Student: The target is urea amidohydrolase from Burkholderia, possibly a single domain of it: MQLSQLGGHVAQSGFAERQKHAQALLFGMADINEYVSGGVCYDAAAYVRYLLRSDAMIAPGALLDTIGQHWRTRFNFETGGEWDGRASIPAGTAVGFSRGGMVFHAAIAVGGSRIRAINGGRLGSGWMYAVDLARVLEQDAAGGFTYDRANIRVHLSRL

The starting design is an 83-residue minibinder: MSKYKKKKLSREEKKALVRNFFKFAEENVSAALEFFKAQGNTDLSLALADVKADIDNGKLTKKSQKKLAKAAMLLIDEADALP

In silico complex, binder last:
Amino acid sequence: MQLSQLGGHVAQSGFAERQKHAQALLFGMADINEYVSGGVCYDAAAYVRYLLRSDAMIAPGALLDTIGQHWRTRFNFETGGEWDGRASIPAGTAVGFSRGGMVFHAAIAVGGSRIRAINGGRLGSGWMYAVDLARVLEQDAAGGFTYDRANIRVHLSRL
Amino acid sequence: MSKYKKKKLSREEKKALVRNFFKFAEENVSAALEFFKAQGNTDLSLALADVKADIDNGKLTKKSQKKLAKAAMLLIDEADALP
């Protein structure tokens, strides 16, 4: 992950300041492009998750350029189950999409069935346009979803 | 002195962000309200409660919309400001 100068500054800030930026990002009052440069969907989701955590502190000597790789690993460890296609997803939840047992996309929930992401096509190609998963996914009988003629699963982080 | 420099958002850019926020908040007011209450953003949570009340009464008013826009602008201004 590469952070902009603003993204790096905010990442080193105290929780109160990180929280303001996360709030703005979640609700379309700021674009992730101002914070994360050269990143992909995983970097954007990891950055927002980092900003929302009261216990998320960068260890002494940690560089901001490595934050994305670190939070991808923790993002996987934060798995809180699968979305059932019906329950509202709490805003700030990280959302992972898998096909064939491999995660191929990551996003951040903004309430209901809506997400924000980058680099995800119909699952969020740009941060400022939130996607309603209920409109782009078709639930199948096996508890997964049909997306682009493939069976996918939707994974949630803990809040 | 820090070498960090942030380009400040123009008035029109901030208004566009408020409009983008409002579009999604109207469609998801209960989830937005719950989030901002948990985050301790009093201005936004109070404004969203007023918008929710208007929606529940079947009539979204300009008064609640203006209050929400003002609360959103405060957050945008804080996020745009240099520390």
């Amino acid at each position: 992950m590469q952070l902009s100068q603003l993204g790096g500054h905010v990442a080193q800030s105290g929780f109160a300041e990180r929280q303001k930026h996360a709030q703005a990002l979640l609700f379309g009052m700021a674009d992730i492009n101002e914070y994360v440069s050269g990143g992909v969907c995983y970097d954007a989701a990891a950055y927002v998750r980092y900003l929302l955590r009261s216990d998320a502190m960068i260890a002494p000597g940690a560089l901001l350029d490595t934050i994305g790789q670190h939070w991808r690993t923790r993002f996987n460890f934060e798995t809180g189950g699968e979305w059932d296609g019906r329950a509202s997803i709490p805003a700030g939840t990280a959302v992972g999409f898998s096909r064939g047992g491999m995660v191929f996309h990551a996003a951040i929930a903004v309430g209901g069935s809506r997400i924000r992401a980058i680099n995800g096509g119909r699952l969020g190609s740009g941060w400022m346009y939130a996607v309603d998963l209920a409109r782009v996914l078709e639930q199948d009988a096996a508890g997964g979803f049909t997306y682009d003629r493939a069976n996918i699963r939707v994974h949630l982080s803990r809040l | 002195m820090s070498k960090y420099k942030k380009k400040k958002l123009s008035r029109e850019e901030k208004k566009a962000l408020v409009r983008n926020f409002f579009k999604f908040a109207e469609e998801n007011v209960s989830a937005a309200l719950e989030f901002f209450k948990a985050q301790g953003n009093t201005d936004l949570s109070l404004a969203l409660a007023d918008v929710k009340a208007d929606i529940d009464n079947g009539k979204l008013t300009k008064k609640s919309q203006k209050k929400l826009a003002k609360a959103a602008m405060l957050l945008i201004d804080e996020a745009d400001a240099l520390p």

How does it sit on the target?

Tutor: The structures and outcomes here are all model predictions, untested by experiment. Binder helices 1, 2 and 4 form most of the interface. The binder's Leu17, Phe21, Leu75 and Ile76 gather around target Met29, while Phe21, Ala32, Phe35 and Phe36 meet target Phe27. Binder Gln39 and Asn41 hydrogen-bond to target Gln19 and Gln23, respectively. Each variant is made from, and compared with, the best binder so far, which we call the baseline.

Student: What happens to binding if we go with Phe24→Thr?

Tutor: Predicted binding gets much weaker, so the baseline stays. Phe24, in binder helix 1, rests against target Ala130. Threonine is smaller and more polar, but this variant has no reliable pose, so contacts cannot explain the loss.

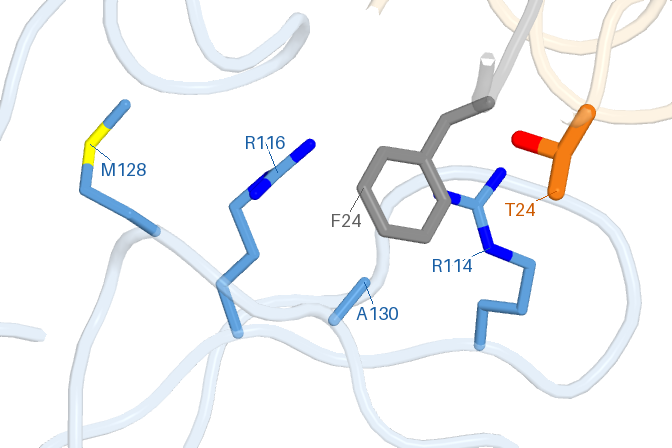
Phe24→Thr near target Arg114, Arg116 and Ala130, with the old side chain gray, the new one orange and target residues blue. Each close-up shows one of several predicted models, with close polar atoms joined by dashes; some don't hold up in repeat predictions, and the text doesn't count them.

Student: What's the verdict on Pro83→Arg?

Tutor: Very favourable: predicted binding improves greatly, and this becomes the baseline. Proline at the binder's tail only grazes target His9. Arginine lies against target Glu34 and Tyr35 and forms a salt bridge with Glu34. Binder Lys6 also pairs with Glu34, and the backbone of binder Ala79 hydrogen-bonds to Tyr35. A long, positive side chain probably anchors the tail at this acidic spot.

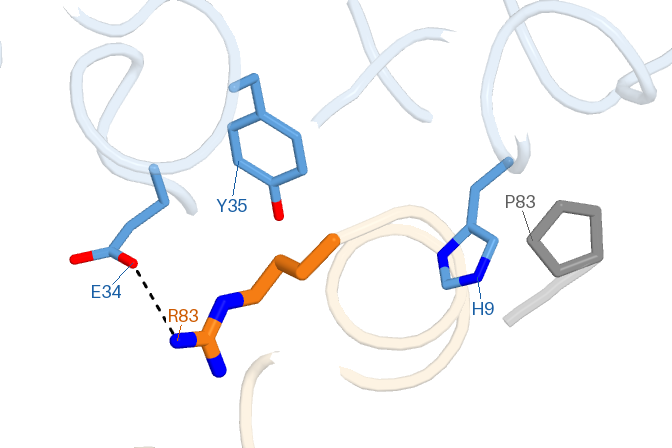
Pro83→Arg near target His9, Glu34 and Tyr35, with the old binder laid onto the new pose.

Student: True or false: relative to the baseline, Leu17→Gln would favour binding.

Tutor: False; it is predicted to disfavour binding strongly, so leucine stays. Either residue in helix 1 touches target Met29, but a polar amide is probably a poor partner for that greasy side chain. Keeping a contact does not guarantee keeping its value.

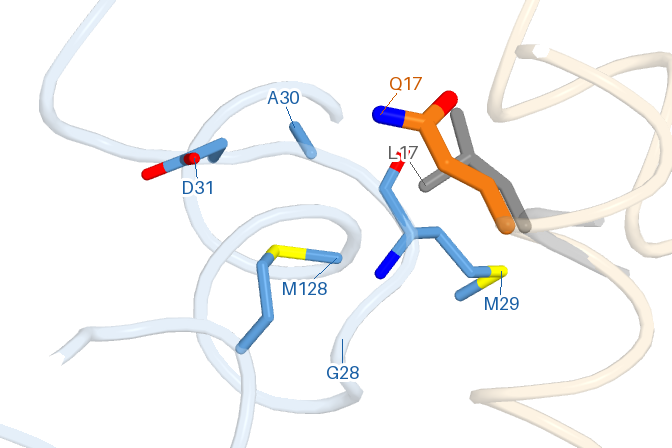
Leu17→Gln beside target Gly28, Met29 and Ala30.

Student: Any binding benefit from Gln39→Leu?

Tutor: None. It's a predicted liability, and glutamine stays. Both residues sit against target Gln23 from helix 2. Leucine's side chain cannot make hydrogen bonds like the one to target Gln19 in the starting design, so it may suit this polar patch less well.

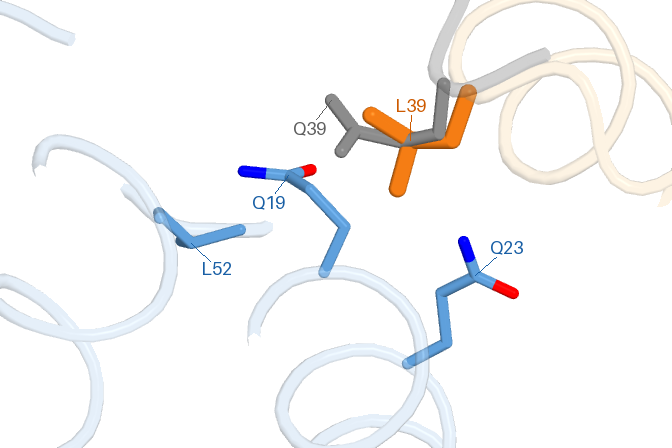
Gln39→Leu with target Gln19, Gln23 and Leu52.

Student: Pick the word for the Phe35→Ile variant's binding: stronger or weaker?

Tutor: Much weaker in the prediction, so Phe35 stays. Its ring extends from helix 2 to target Gln23, Leu26, Phe27 and Ala91. Isoleucine loses Gln23, and binder Phe24 loses contact with target Arg114. Although still hydrophobic, the shorter, branched side chain apparently cannot fill the space as the ring does.

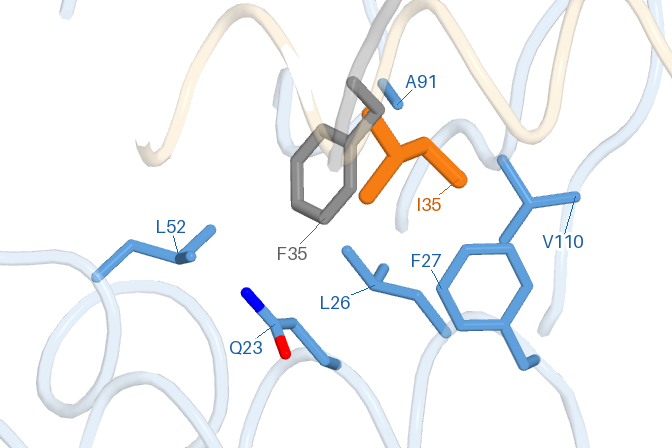
Phe35→Ile among target Gln23, Leu26, Phe27 and Ala91.

Student: What happens to binding with Phe24→Trp?

Tutor: It is expected to get much weaker, and the baseline holds. In the current pose, binder Phe24 touches target Phe27, Val110, Arg114 and Ala130. Tryptophan keeps only Phe27 and Val110, which suggests that its larger ring fits this site poorly.

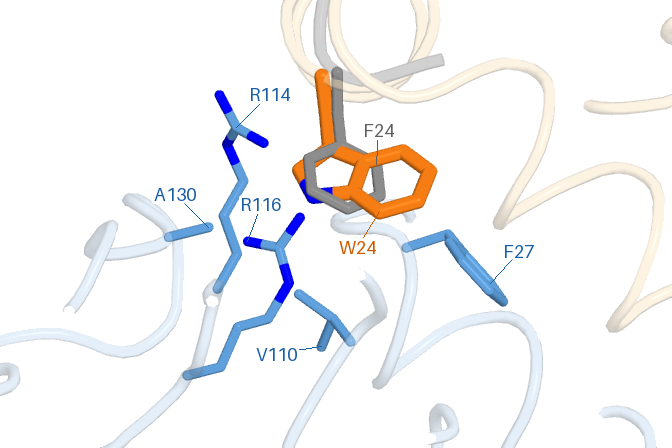
Phe24→Trp with target Phe27, Val110, Arg114 and Ala130.

Student: What's the verdict on Phe21→Met?

Tutor: Unfavourable, with weaker predicted binding, so Phe21 stays in helix 1. Methionine still reaches target Phe27 and Met29, but binder Lys6 loses its salt bridge to target Glu34, and binder Leu75 leaves target Ala24. A rigid ring may seat this hydrophobic cluster better than a flexible chain.

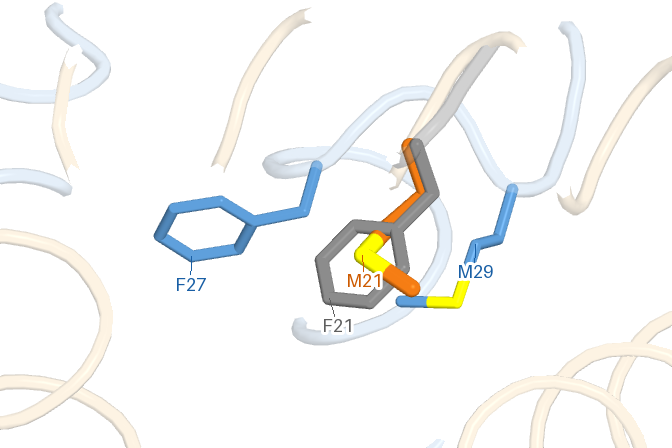
Phe21→Met beside target Phe27 and Met29.

Student: True or false: Ala79→Leu together with Arg83→Lys would favour binding.

Tutor: False; the pair is predicted to disfavour it, and neither is kept. Leucine in helix 4 meets target Lys20 and His21, but the backbone hydrogen bond to target Tyr35 goes. Lysine keeps the salt bridge to target Glu34 without arginine's packing against Glu34 and Tyr35. Binder Lys6, Leu75 and Leu82 also lose contacts. Either change could be responsible.

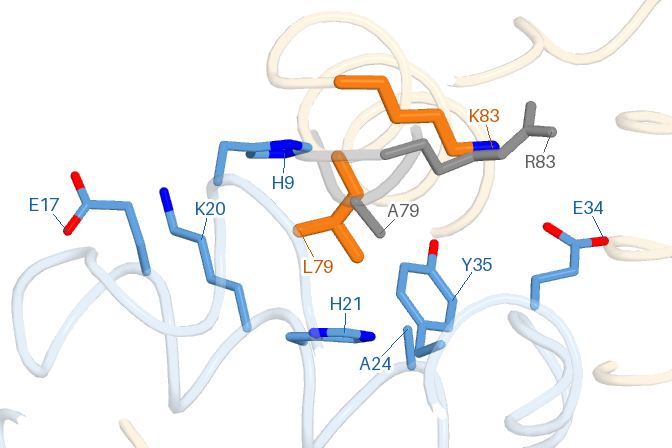
Ala79→Leu and Arg83→Lys near target Lys20, His21, Glu34 and Tyr35, with the old binder laid onto the new pose.

Student: Any binding benefit from Phe24→Thr with Ala25→Val?

Tutor: Yes, a predicted benefit, and both enter the baseline. Thr24 gives up some of the ring's packing but still touches target Phe27, and it hydrogen-bonds to target Arg116 and, through its backbone, Arg114. Next along helix 1, Val25 reaches Phe27, where alanine has no lasting contact. Binder Asn28 gains a hydrogen bond to target Gly111, and binder Phe35 reaches target Leu52.

Threonine alone fares badly in the starting design, so valine may replace the lost packing. But Arg83 is now present too, and the credit cannot be assigned to one change.

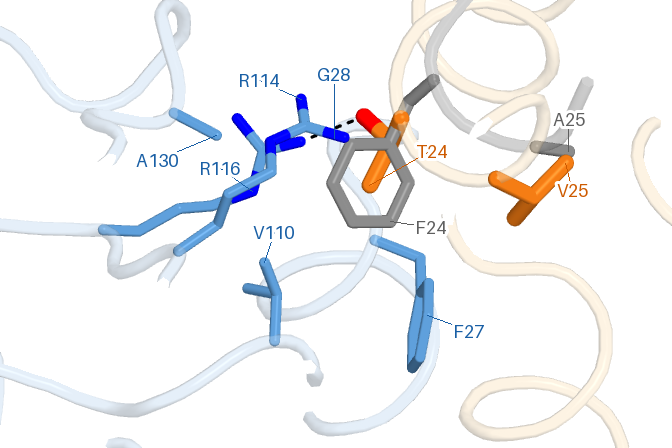
Phe24→Thr and Ala25→Val with target Phe27, Val110, Arg114 and Arg116.

Student: Stronger or weaker binding for Ala79→Val?

Tutor: Stronger, as modelled, making this the baseline. The backbone hydrogen bond to target Tyr35 gives way to packing against target His21, and binder Gln39 gains a hydrogen bond to target Gln19. A little more hydrophobic bulk seems to help helix 4, even though binder Lys6 and Leu82 let go of target Glu34 and His9, respectively.

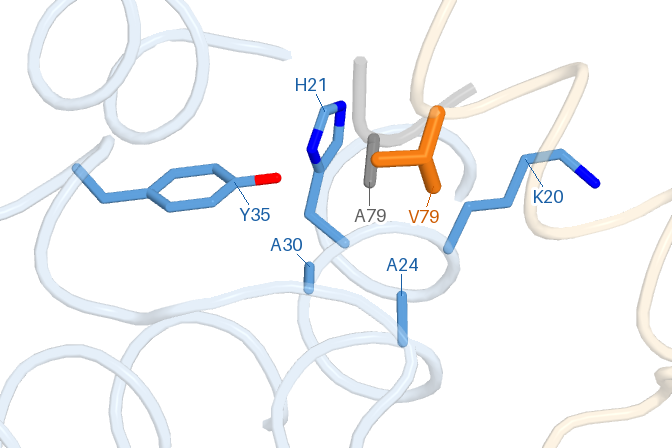
Ala79→Val near target Lys20, His21 and Tyr35.

Student: What happens if we go with Asn20→Phe?

Tutor: Nothing really; predicted binding is roughly unchanged, and asparagine stays. From helix 1, it hydrogen-bonds to the backbones of target Gly28 and Met128. Phenylalanine instead lies against those residues and target Tyr129, so the new packing may offset the lost bonds.

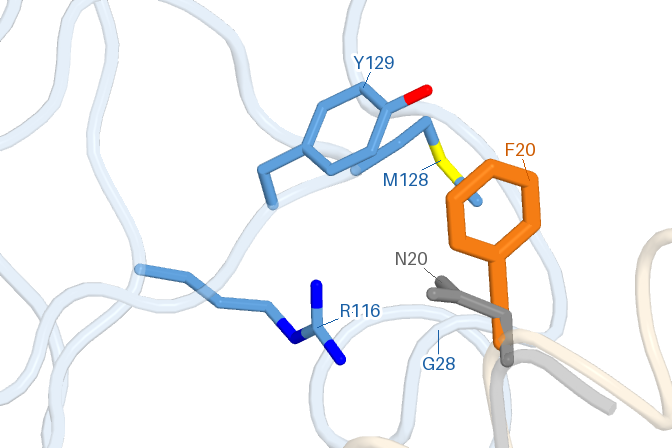
Asn20→Phe with target Gly28, Met128 and Tyr129.

Student: What's the verdict on Phe36→Leu plus Gln39→Leu?

Tutor: Unfavourable, with far weaker predicted binding; neither is kept. In helix 2, Leu36 still touches target Gln23 and Phe27. Leu39 keeps a backbone hydrogen bond to target Gln19 but loses the side-chain bonds to Gln19 and Gln23. Binder Phe35 and Asn41 also lose their hold on Gln23. Disrupting this network plausibly hurts, though the share due to Leu36 is unknown.

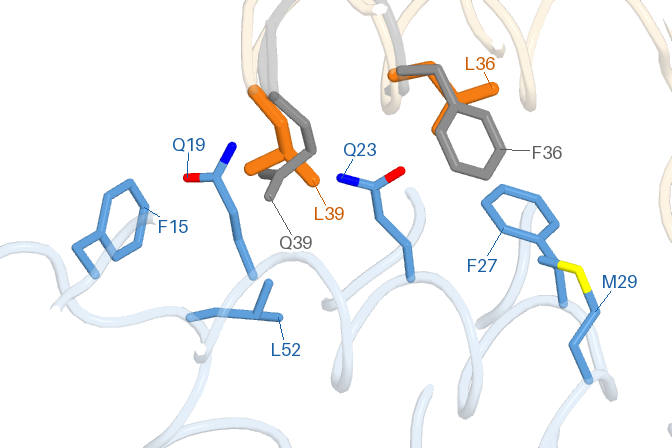
Phe36→Leu and Gln39→Leu near target Gln19, Gln23 and Phe27.

Student: True or false: Asn28→Arg with Phe35→Leu would favour binding.

Tutor: False; the prediction is a large loss, so the baseline stands. Asn28, in a binder loop, hydrogen-bonds to the backbone of target Gly111, while binder Phe35 nestles among target Gln23, Leu26, Phe27, Leu52 and Ala91. The variant cannot be placed reliably, so its contacts offer no explanation, and neither change can be singled out.

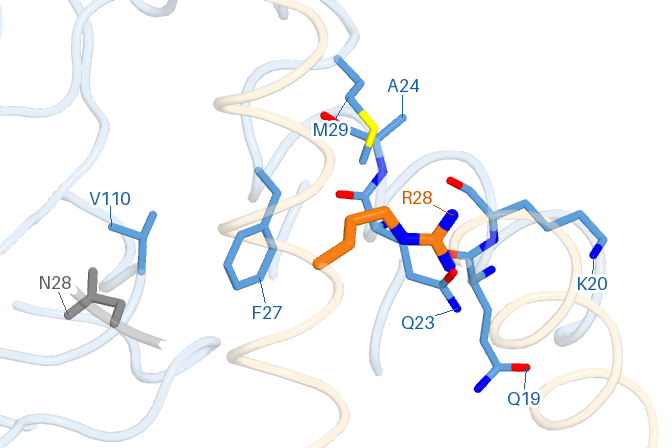
Asn28→Arg, with the variant laid onto the earlier design's pose and target Gln23, Phe27 and Val110 drawn.

Student: Any binding benefit from Ala72→Ser?

Tutor: No benefit and no harm are predicted, and alanine stays. Either residue in helix 4 only brushes target Met29, so the added hydroxyl probably has little to act on.

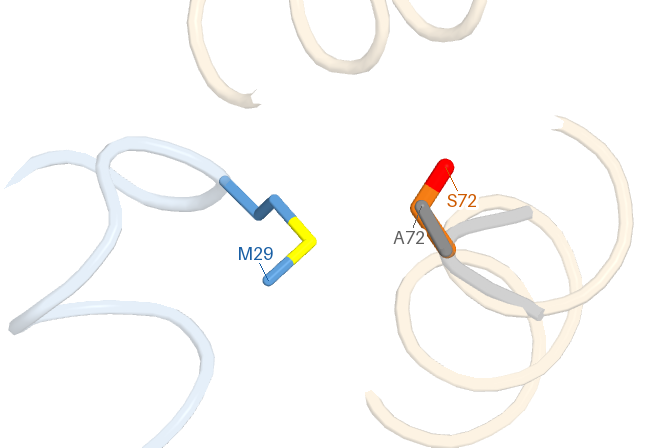
Ala72→Ser near target Met29.

Student: Pick the word for binding with Ala31→Met and Leu82→Val: stronger or weaker?

Tutor: Neither; it is computed to be about equal, so the baseline remains. In helix 2, methionine touches target Gly111 just as alanine does. In helix 4, leucine rests against target Glu17 and His21, which valine only skims. Both positions may be tolerant, or the effects may cancel.

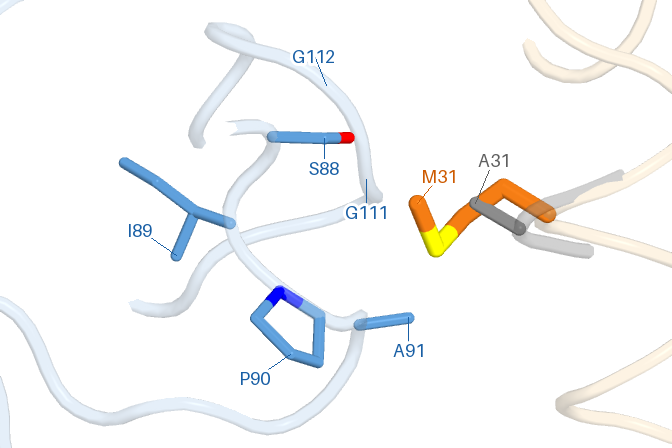
Ala31→Met near target Ala91, Gly111 and Gly112.

Student: What happens to binding with Thr24→Trp and Asn41→Thr?

Tutor: It gets much weaker in the prediction, and neither is kept. Tryptophan still touches target Phe27 and Val110 but loses the hydrogen bonds to target Arg114 and Arg116, and binder Val25 comes away from Phe27. In the loop after helix 2, Thr41 lacks asparagine's bond to target Gln23. This fits tryptophan's earlier showing, but both changes may contribute.

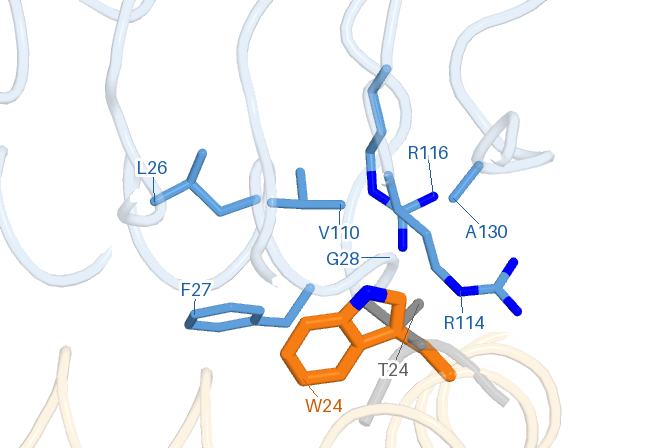
Thr24→Trp with target Phe27, Val110, Arg114 and Arg116.

Student: What's the verdict on Glu78→Tyr?

Tutor: Neutral. Predicted binding is about the same, and glutamate stays in helix 4. Tyrosine keeps the packing against target Lys20 but loses the salt bridge to it. That charge pair may add little, or the ring may compensate.

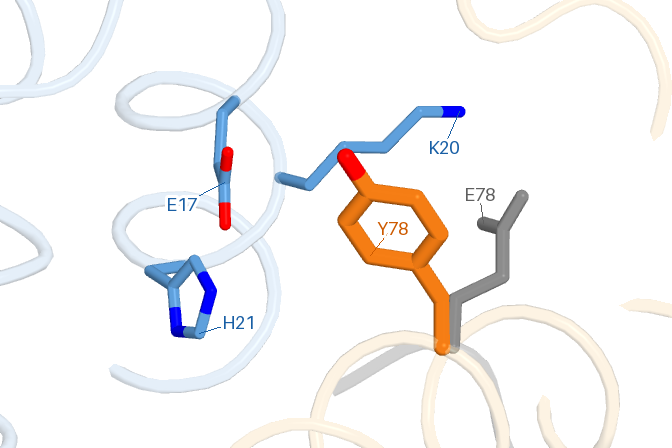
Glu78→Tyr beside target Glu17, Lys20 and His21.

Student: True or false: Tyr4→Leu would favour binding.

Tutor: False; binding is expected to be essentially unaffected, so tyrosine stays. This binder loop residue touches target Gln5 and Leu6 in the starting design, but now neither side chain makes a lasting contact, which probably explains the indifference.

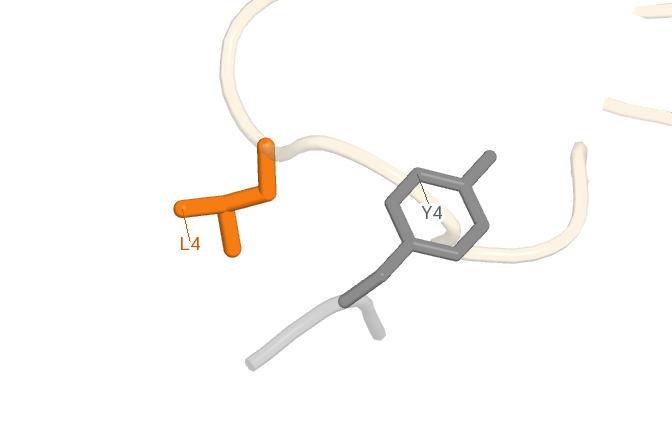
Tyr4→Leu, with the old binder laid onto the new pose and no target residue close enough to draw.

Student: Which design comes out best overall?

Tutor: The one carrying Phe24→Thr, Ala25→Val, Ala79→Val and Pro83→Arg. Its predicted binding is far better than the starting design's, and its interface is modelled with confidence. Its sequence is: MSKYKKKKLSREEKKALVRNFFKTVEENVSAALEFFKAQGNTDLSLALADVKADIDNGKLTKKSQKKLAKAAMLLIDEVDALR

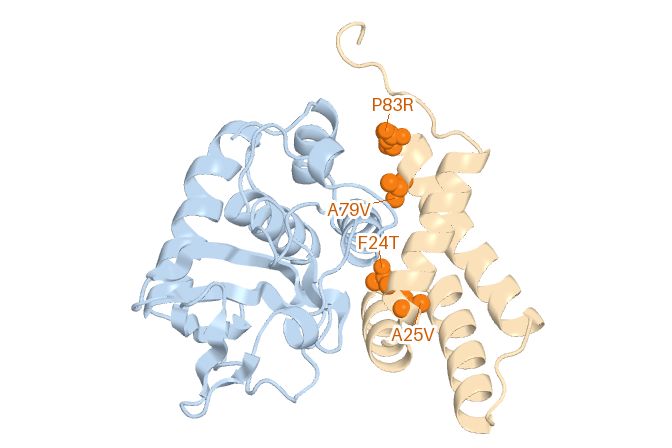
The whole final complex, with the target pale blue, the binder pale orange and the side chains that differ from the start as orange spheres.

Student: So what does this target want from a binder?

Tutor: The predictions favour hydrophobic cover for target Phe27 and Met29, with leucine at binder position 17 and aromatic rings at 21 and 35. Binder Phe36, Leu75 and Ile76 complete that cover, though no variant isolates their contributions.

Around it, they favour a hydrogen-bonding amide at binder position 39, facing target Gln19 and Gln23, and arginine at 83, facing target Glu34 and Tyr35. They also favour a compact hydrophobic valine at 79 against target His21, and binder Thr24 and Val25 as a pair, combining hydrogen bonds to target Arg114 and Arg116 with packing against Phe27.

In the binder, they argue against polar glutamine at 17, methionine at 21, isoleucine at 35, leucine at 39 and bulky tryptophan at 24, and against introducing Thr24 alone into the starting design. Positions 4, 20, 72 and 78, and 31 and 82 together, accept the changes tried with little predicted gain or loss.